The target is the insertion element IS150 protein InsJ-like helix-turn-helix domain-containing protein.

Target sequence: MPIALRTDFDADSCRAAARRSKDGPQARRLLALAAIYEGSSRGEAARIGGVTIQIVRDWVVKFNAQGPDGLMCVAAVPNWRRRDCI

Starting nanobody binder, numbered sequentially along the chain: EVQLVESGGGVVQPGRSLRLSCAASGFTISKSLMHWVRQAPGKGLEWIGSIGTGGETDYNPSLKSLVTISRDDSTNTLYLQMNSLRAEDTAIYYCARSKPGYYEDDYLAAIDSWGKGTLVTVSS

Computed backbone of the complex, before any changes:
Amino acid sequence: MPIALRTDFDADSCRAAARRSKDGPQARRLLALAAIYEGSSRGEAARIGGVTIQIVRDWVVKFNAQGPDGLMCVAAVPNWRRRDCI
Amino acid sequence: EVQLVESGGGVVQPGRSLRLSCAASGFTISKSLMHWVRQAPGKGLEWIGSIGTGGETDYNPSLKSLVTISRDDSTNTLYLQMNSLRAEDTAIYYCARSKPGYYEDDYLAAIDSWGKGTLVTVSS
Repeated sequence: MPIALRTDFDADSCRAAARRSKDGPQARRLLALAAIYEGSSRGEAARIGGVTIQIVRDWVVKFNAQGPDGLMCVAAVPNWRRRDCI
Repeated sequence: EVQLVESGGGVVQPGRSLRLSCAASGFTISKSLMHWVRQAPGKGLEWIGSIGTGGETDYNPSLKSLVTISRDDSTNTLYLQMNSLRAEDTAIYYCARSKPGYYEDDYLAAIDSWGKGTLVTVSS
């Protein structure tokens, strides 16, 4: 089942949010979603994000739920020897 | 009204190359994610590949070395180049469109417009 991106954002607003972000990973993730809004393939979105297509899917889900804040880089709670911010 | 019309199918010998065309009307192909899909006799639909609005392509890994997708924005036409054709490439080949702003692991579920298909038969 396809996942529609939330309609209160678009490619331009995602890019604007990326320019305002102080979190490098958040900015990159927003640029990957901007590509999806514009009709880029999932493979291109994954290349922009530097990740797999499955991880981009997870970003879409989080962005739909929480907007740009859902894409912020946060330290994994108990797994502090590893960071999910790369 | 959106229309997709494939052409270029026919009977070809194994080992030969073939280029299929898809003429689009009612929308601009450079503003859509476009796909090629095929269905071999007695089989399900198989996604071949896509070309995005920026011109980037993405292919089914099992077919990647055999196919190339391109488009001509001035004629609003999508192309599929197939090389080294084999009997197993016999199928109906479809041009398809999906809407921007969707994410899906299976592109087939996101397609909103299909062409009528063109038959390619690879036979001696």

All structures and binding outcomes described here come from computation, and none has been measured.

## Mutant 1: position 56

The edit changes binder glutamate 56 to aspartate, in CDR2. Glu56 hydrogen-bonds to target Ser40 and rests against both Ser40 and Glu44. Predicted binding improves after this edit, and the mutant becomes the parent sequence, the best design so far and the basis for the next comparison.

Asp56 keeps the packing but trades the Ser40 bond for hydrogen bonds to the side chain and backbone of target Ser41. The charge is the same, so the gain probably comes from a shorter side chain placing its carboxylate better.

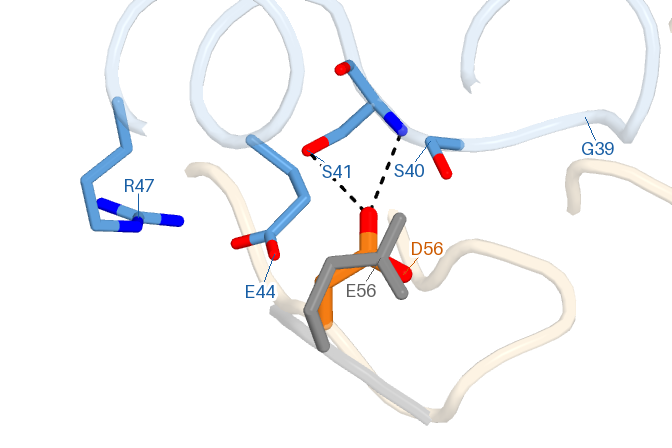
Glutamate 56 to aspartate, with the old side chain in gray, the new one in orange, and target residues including Ser40, Ser41 and Glu44 in blue. These views use one predicted model apiece and draw its polar contacts as dashes; the text goes by what most predictions agree on, which may be fewer bonds.

## Mutant 2: position 56

Next comes aspartate 56 to alanine, replacing the binder side chain that bonds to target Ser41 and lies against Ser40 and Glu44. With this edit, the binder's modelled hold on the target loosens, so Asp56 stays.

Ala56 touches only target Glu44. A methyl group cannot hydrogen-bond, and a new salt bridge from binder Asp58 to target Arg47 apparently does not make up for the lost Ser41 bonds.

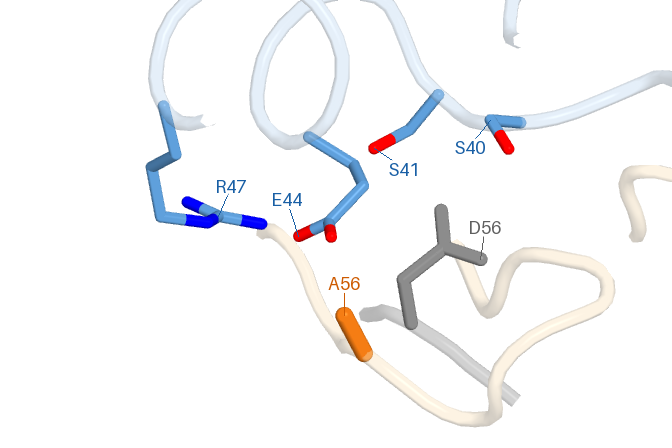
Aspartate 56 to alanine, with target Ser40, Ser41, Glu44 and Arg47.

## Mutant 3: position 52

This edit takes binder glycine 52 to aspartate. Gly52, in CDR2, only grazes target Gly39 and Ser41. Predicted affinity goes sharply down, and the parent sequence is kept.

The mutant cannot be placed reliably on the target, so there are no new contacts to interpret. One possibility is that the space beside glycine is too small for a side chain.

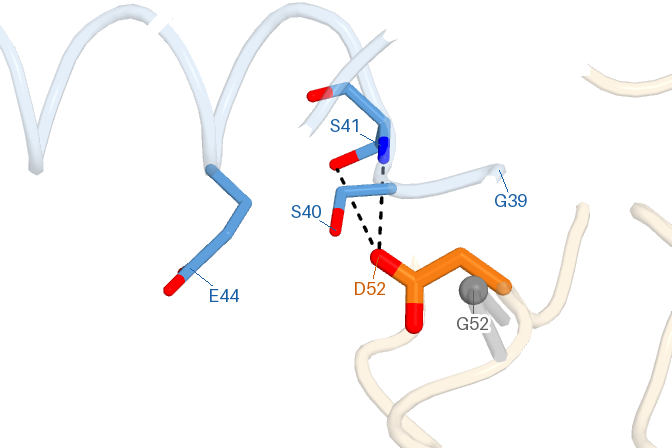
Glycine 52 to aspartate, with target Gly39, Ser40, Ser41 and Glu44.

## Mutant 4: position 52

At the same binder site, lightly touching target Gly39 and Ser41, the edit is now glycine 52 to asparagine. Computed binding deteriorates greatly, and Gly52 remains.

Asn52 meets target Glu38 and Gly39 and hydrogen-bonds to Ser40, but its neighbors change partners. Binder Thr53 shifts its backbone bond from target Gly39 to Glu38, while binder Asp56 loses its bond to the Ser41 backbone and approaches the like charge of Glu38. Since neutral and charged replacements both fare badly, size or backbone shape is a likelier cause than charge alone.

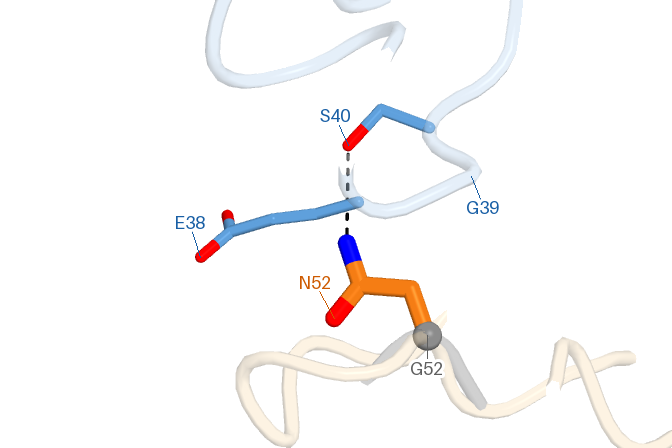
Glycine 52 to asparagine, with the old binder overlaid on the new pose beside target Glu38, Gly39 and Ser40.

## Mutant 5: position 99

In CDR3, the edit changes binder lysine 99 to proline. Lys99 has no lasting contact with the target. Predicted affinity is essentially flat, and the edit is not carried forward.

Pro99 finds no steady partner either, although binder Asp105 stops packing against target Arg57. Proline restricts the backbone, which this part of the loop seems to tolerate.

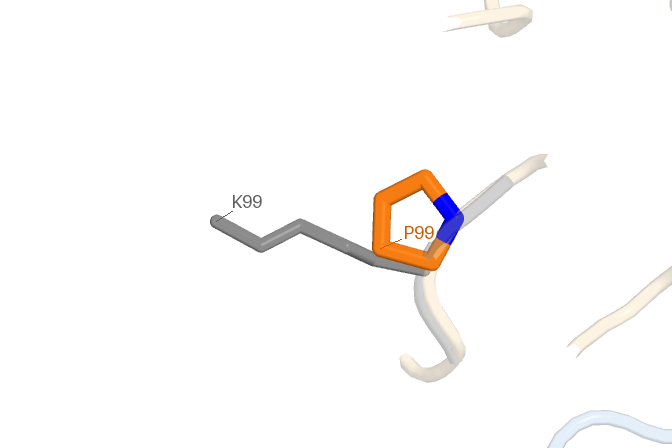
Lysine 99 to proline, with no target residue near enough to be drawn.

## Mutant 6: position 33

The edit is leucine 33 to isoleucine, in the binder's CDR1, where Leu33 leans on target Ser41. With isoleucine, the predicted hold weakens, so Leu33 is retained.

Ile33 lies against target Gly39 instead, as does binder Pro100, and binder Asp105 loses its packing with target Arg57. Leucine and isoleucine are isomers, which points to shape: a branch next to the backbone may fit this target loop less well.

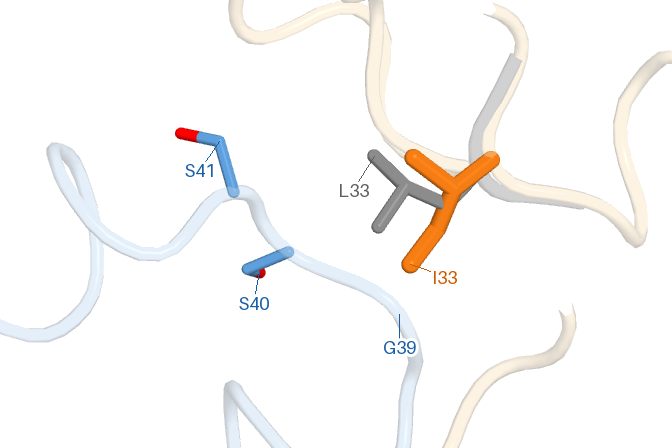
Leucine 33 to isoleucine, with target Gly39, Ser40 and Ser41.

## Mutant 7: positions 53 and 107

Two binder edits come together: threonine 53 to isoleucine in CDR2 and tyrosine 107 to asparagine in CDR3. Thr53 hydrogen-bonds to the backbone of target Glu38 and Gly39 and sits against Gly39. Tyr107 lies along target Arg42 and bonds to its backbone. Modelled binding after the pair is far poorer, and neither is kept.

Ile53 retains only the Gly39 packing. Asn107 hydrogen-bonds to Arg42 without packing against it, and binder Asp56 comes close to the like charge of target Glu44. Both sites lose contacts, so the cost cannot be assigned to either alone.

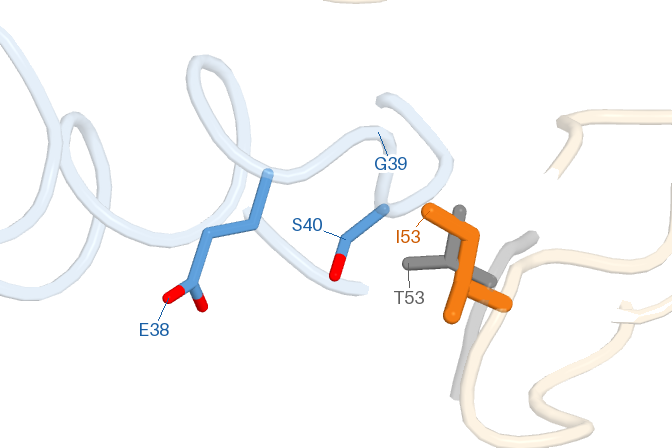
Threonine 53 to isoleucine, with target Glu38, Gly39 and Ser40.

## Mutant 8: positions 32 and 105

This binder combines serine 32 to tyrosine in CDR1 with aspartate 105 to threonine in CDR3. Ser32 has no steady target partner. Asp105 forms a salt bridge and packs with target Arg57, while its backbone bonds to Arg42. With both edits, the predicted hold tightens greatly, and this mutant becomes the parent sequence.

Thr105 gives up the salt bridge, keeps the other contacts and adds packing against target Ile53. Tyr32 makes no lasting contact. Elsewhere, binder Leu33 gains target Gly39, and binder Glu104 loses its backbone bond to Arg42. Threonine's methyl group plausibly suits the nonpolar Ile53, but this comparison cannot separate the two edits.

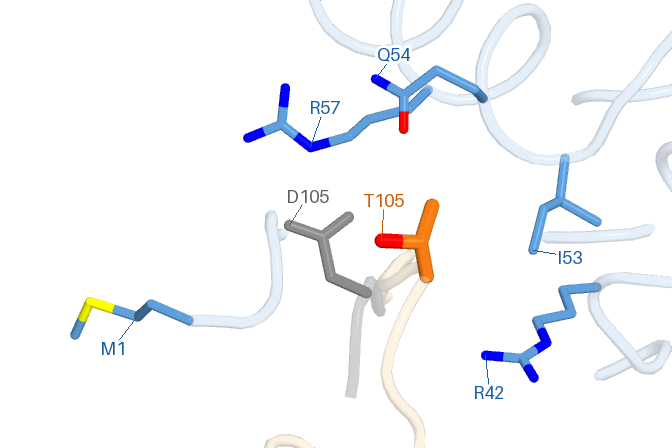
Aspartate 105 to threonine, with target residues including Arg42, Ile53 and Arg57.

## Mutant 9: position 102

The edit changes binder tyrosine 102 to alanine. In CDR3, Tyr102 covers target Pro2, Ile3 and Ala4, near the amino terminus. Expected affinity goes down, and the parent sequence stands.

Ala102 only brushes those residues and target Leu5 and Ile36. The broad ring probably supplies packing that a methyl group cannot, and a new contact between binder Trp47 and target Arg42 does not appear to compensate.

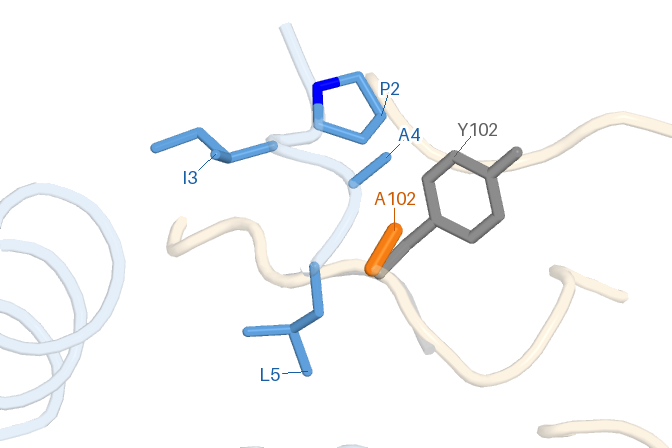
Tyrosine 102 to alanine, with target Pro2, Ile3, Ala4 and Leu5.

## Mutant 10: position 104

Here the CDR3 edit is glutamate 104 to tyrosine. Binder Glu104 hydrogen-bonds to the backbone of target Met1 and rests on Pro2. Predicted binding deteriorates, so Glu104 stays.

Tyr104 keeps the Pro2 contact and bonds through its backbone to target Arg42, but the Met1 bond disappears and binder Thr105 leaves target Ile53. A flexible carboxylate may suit the target's amino terminus better than a neutral ring does.

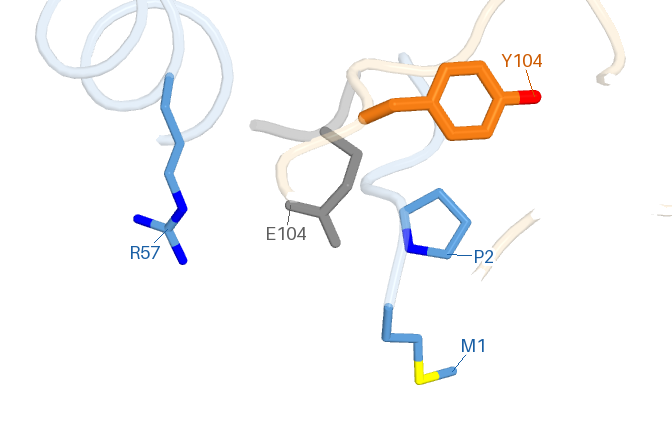
Glutamate 104 to tyrosine, with target Met1, Pro2 and Arg57.

## Mutant 11: position 107

This edit takes binder tyrosine 107 to histidine. Tyr107 lies against target Arg42 and hydrogen-bonds to its backbone. With histidine, the computed hold loosens markedly, and the edit is dropped.

His107 scarcely reaches Arg42, and among other shifts binder Tyr102 loses target Ile3. Histidine, like the asparagine of mutant 7, is probably too short to provide both the packing and the backbone bond.

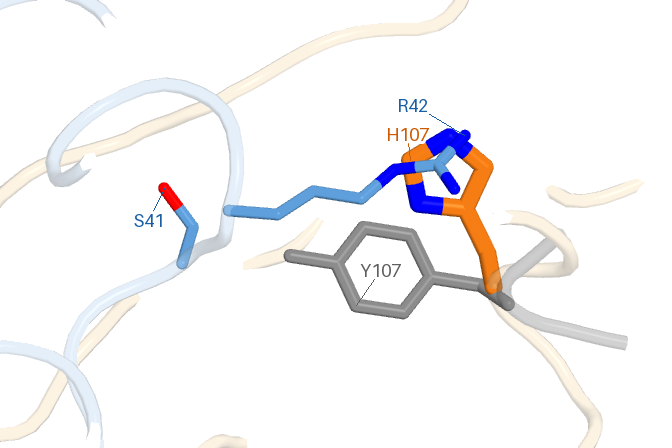
Tyrosine 107 to histidine, with target Ser41 and Arg42.

## Mutant 12: position 104

The edit is glutamate 104 to tryptophan, again replacing the binder residue that bonds to target Met1 and touches Pro2. Predicted affinity falls, leaving the parent sequence unchanged.

Trp104 keeps only the Pro2 packing. Both aromatic replacements lose the Met1 bond, suggesting that extra ring surface is a poor substitute for glutamate's polar interactions.

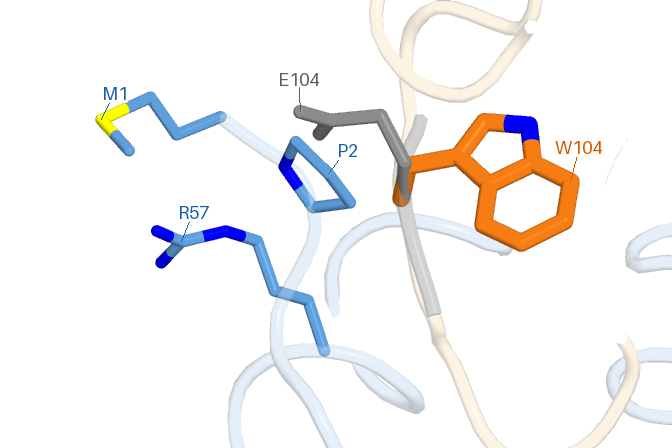
Glutamate 104 to tryptophan, with target Met1, Pro2 and Arg57.

## Mutant 13: position 33

The edit changes binder leucine 33 to threonine. In the current parent sequence, Leu33 rests on target Gly39. Modelled binding deteriorates severely, and leucine is kept.

Thr33 makes only glancing contact with Gly39. Like isoleucine, threonine branches next to the backbone, but it is also smaller and more polar. Together the two results suggest that this site needs leucine's shape and nonpolar reach.

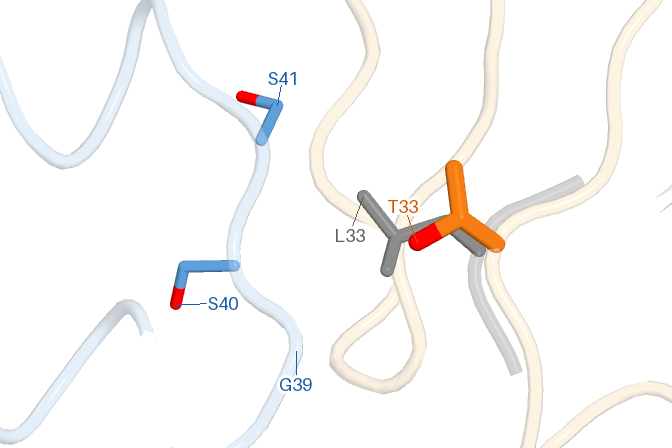
Leucine 33 to threonine, with target Gly39, Ser40 and Ser41.

## Mutant 14: position 110

Further along CDR3, the edit is alanine 110 to glycine. Binder Ala110 sits against target Pro2. With glycine, the predicted hold tightens, and this mutant becomes the parent sequence.

Gly110 itself hardly meets Pro2, and the gains appear elsewhere. Binder Glu104 now packs and forms a salt bridge with target Arg57, and binder Asp58 settles against target Gly43. Removing the methyl group may let the loop adjust, improving contacts at a distance.

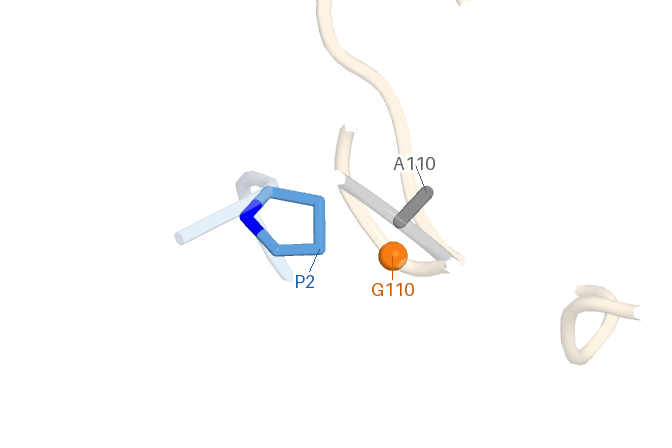
Alanine 110 to glycine, with target Pro2.

## Mutant 15: position 53

This edit takes binder threonine 53 to valine. Thr53 hydrogen-bonds to the backbone of target Glu38, and has both packing and a backbone bond with Gly39. Computed affinity goes down, so Thr53 stays.

Val53 preserves both Gly39 contacts but loses the Glu38 bond. Binder Asp58 and Pro100 also lose their packing against target Gly43 and Gly39, respectively. Valine has nearly threonine's shape, with a methyl in place of the hydroxyl, so the missing hydroxyl is the likely cause.

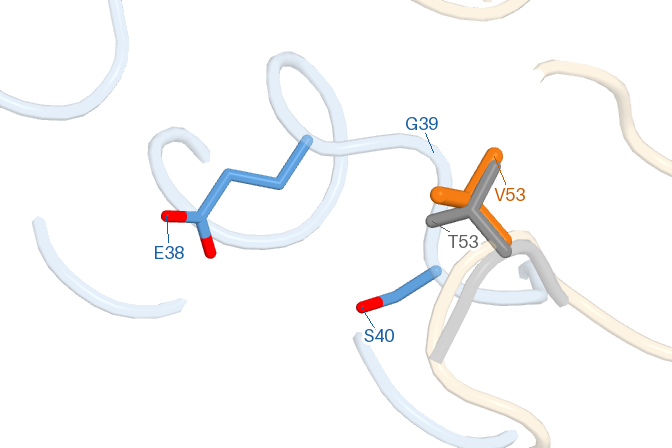
Threonine 53 to valine, with target Glu38, Gly39 and Ser40.

## Mutant 16: position 105

The edit is threonine 105 to aspartate, restoring the binder's starting residue while keeping Tyr32. Thr105 currently contacts target Ile53, Gln54 and Arg57. Predicted binding deteriorates greatly, and Thr105 is retained.

Asp105 makes a salt bridge with Arg57 and a backbone bond to target Arg42, but threonine's packing is gone, and binder Glu104 no longer packs against Arg57. This target helix seems to favor close packing over another negative charge. The result supports a major role for Thr105 in mutant 8, while the contribution of Tyr32 remains unknown.

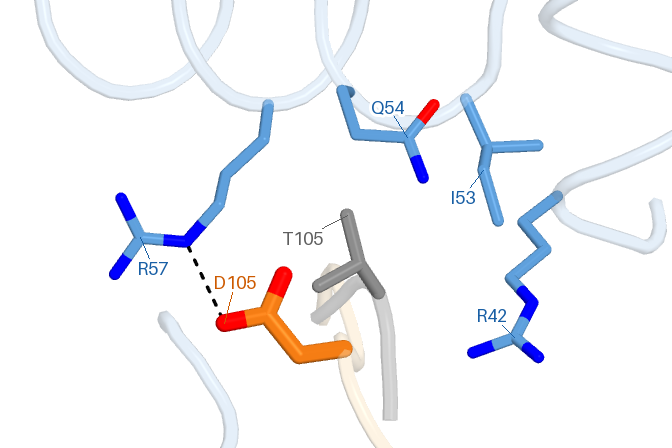
Threonine 105 to aspartate, with target Arg42, Ile53, Gln54 and Arg57.

## Mutant 17: position 103

The edit changes binder tyrosine 103 to leucine, in CDR3. Tyr103 nestles among target Ile36, Arg42, Val56, Arg57 and Val60, hydrogen-bonds to the Ile53 backbone and pairs backbone to backbone with Ile3. With leucine, the modelled hold loosens sharply, and the parent sequence stands.

Leu103 keeps the Ile3 bond and touches Ile36, Ile53, Arg57 and Val60, but loses Arg42, Val56 and the Ile53 hydrogen bond. The salt bridge from binder Glu104 to Arg57 also breaks. The pocket appears to need a long ring with a polar tip as well as hydrophobic bulk.

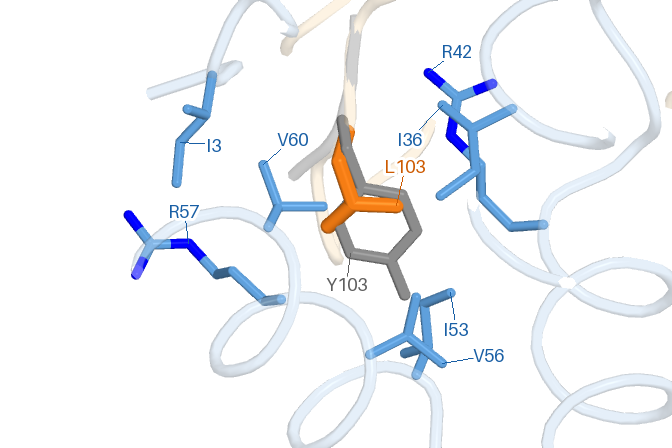
Tyrosine 103 to leucine, with target residues including Ile36, Arg42, Ile53, Val56, Arg57 and Val60.

## Mutant 18: position 109

The edit is alanine 109 to glycine, at a binder CDR3 residue that rests on target Pro2. Predicted affinity drops, so Ala109 is kept.

Gly109 has no steady target contact, and binder Glu104 loses its packing and salt bridge with target Arg57. Unlike the methyl group at position 110, this one probably helps seat the loop.

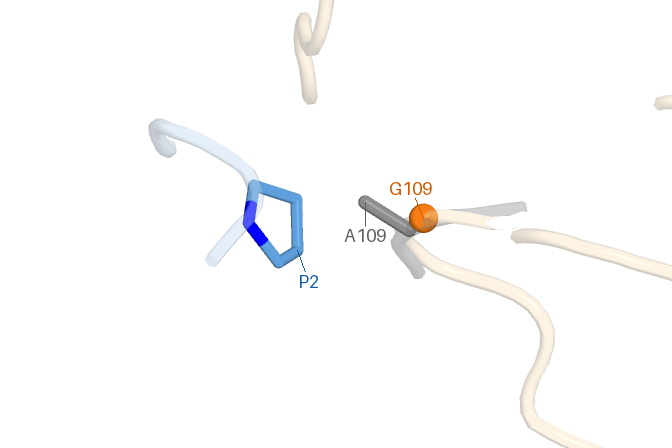
Alanine 109 to glycine, with target Pro2.

## The best design and what the target favors

Mutant 14 is the best design overall, with a confidently modelled interface and far better predicted binding than the start. It carries serine 32 to tyrosine, glutamate 56 to aspartate, aspartate 105 to threonine and alanine 110 to glycine.

Final sequence: EVQLVESGGGVVQPGRSLRLSCAASGFTISKYLMHWVRQAPGKGLEWIGSIGTGGDTDYNPSLKSLVTISRDDSTNTLYLQMNSLRAEDTAIYYCARSKPGYYETDYLAGIDSWGKGTLVTVSS

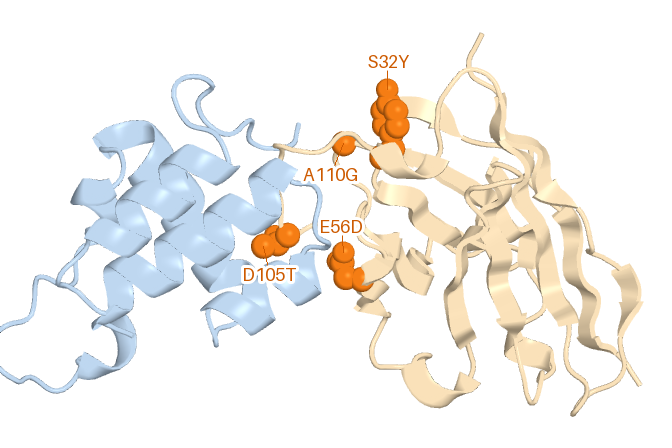
The whole final complex, with the target in pale blue, the binder in pale orange and the side chains that differ from the start as orange spheres.

In the binder's CDR3, the predictions favor three tyrosines: Tyr102 over target residues Pro2 to Ala4, Tyr103 in the pocket between the target's helices, and Tyr107 against target Arg42. Smaller replacements lower predicted binding at each. Binder Gly101 adds backbone bonds to target Leu5 and Ile36, though no edit tests it. Around target Arg57, the preferred binder pair is glutamate at 104, supplying charge, and threonine at 105, supplying packing. Near target Pro2, the binder does best with alanine at 109 and glycine at 110.

Along the target stretch from Glu38 to Glu44, the predictions favor a binder with leucine at 33, no side chain at 52, a hydroxyl at 53 and a short carboxylate at 56. They argue against isoleucine or threonine at 33, added bulk at 52, nonpolar replacements at 53 and 56, aromatic rings at 104 and aspartate at 105.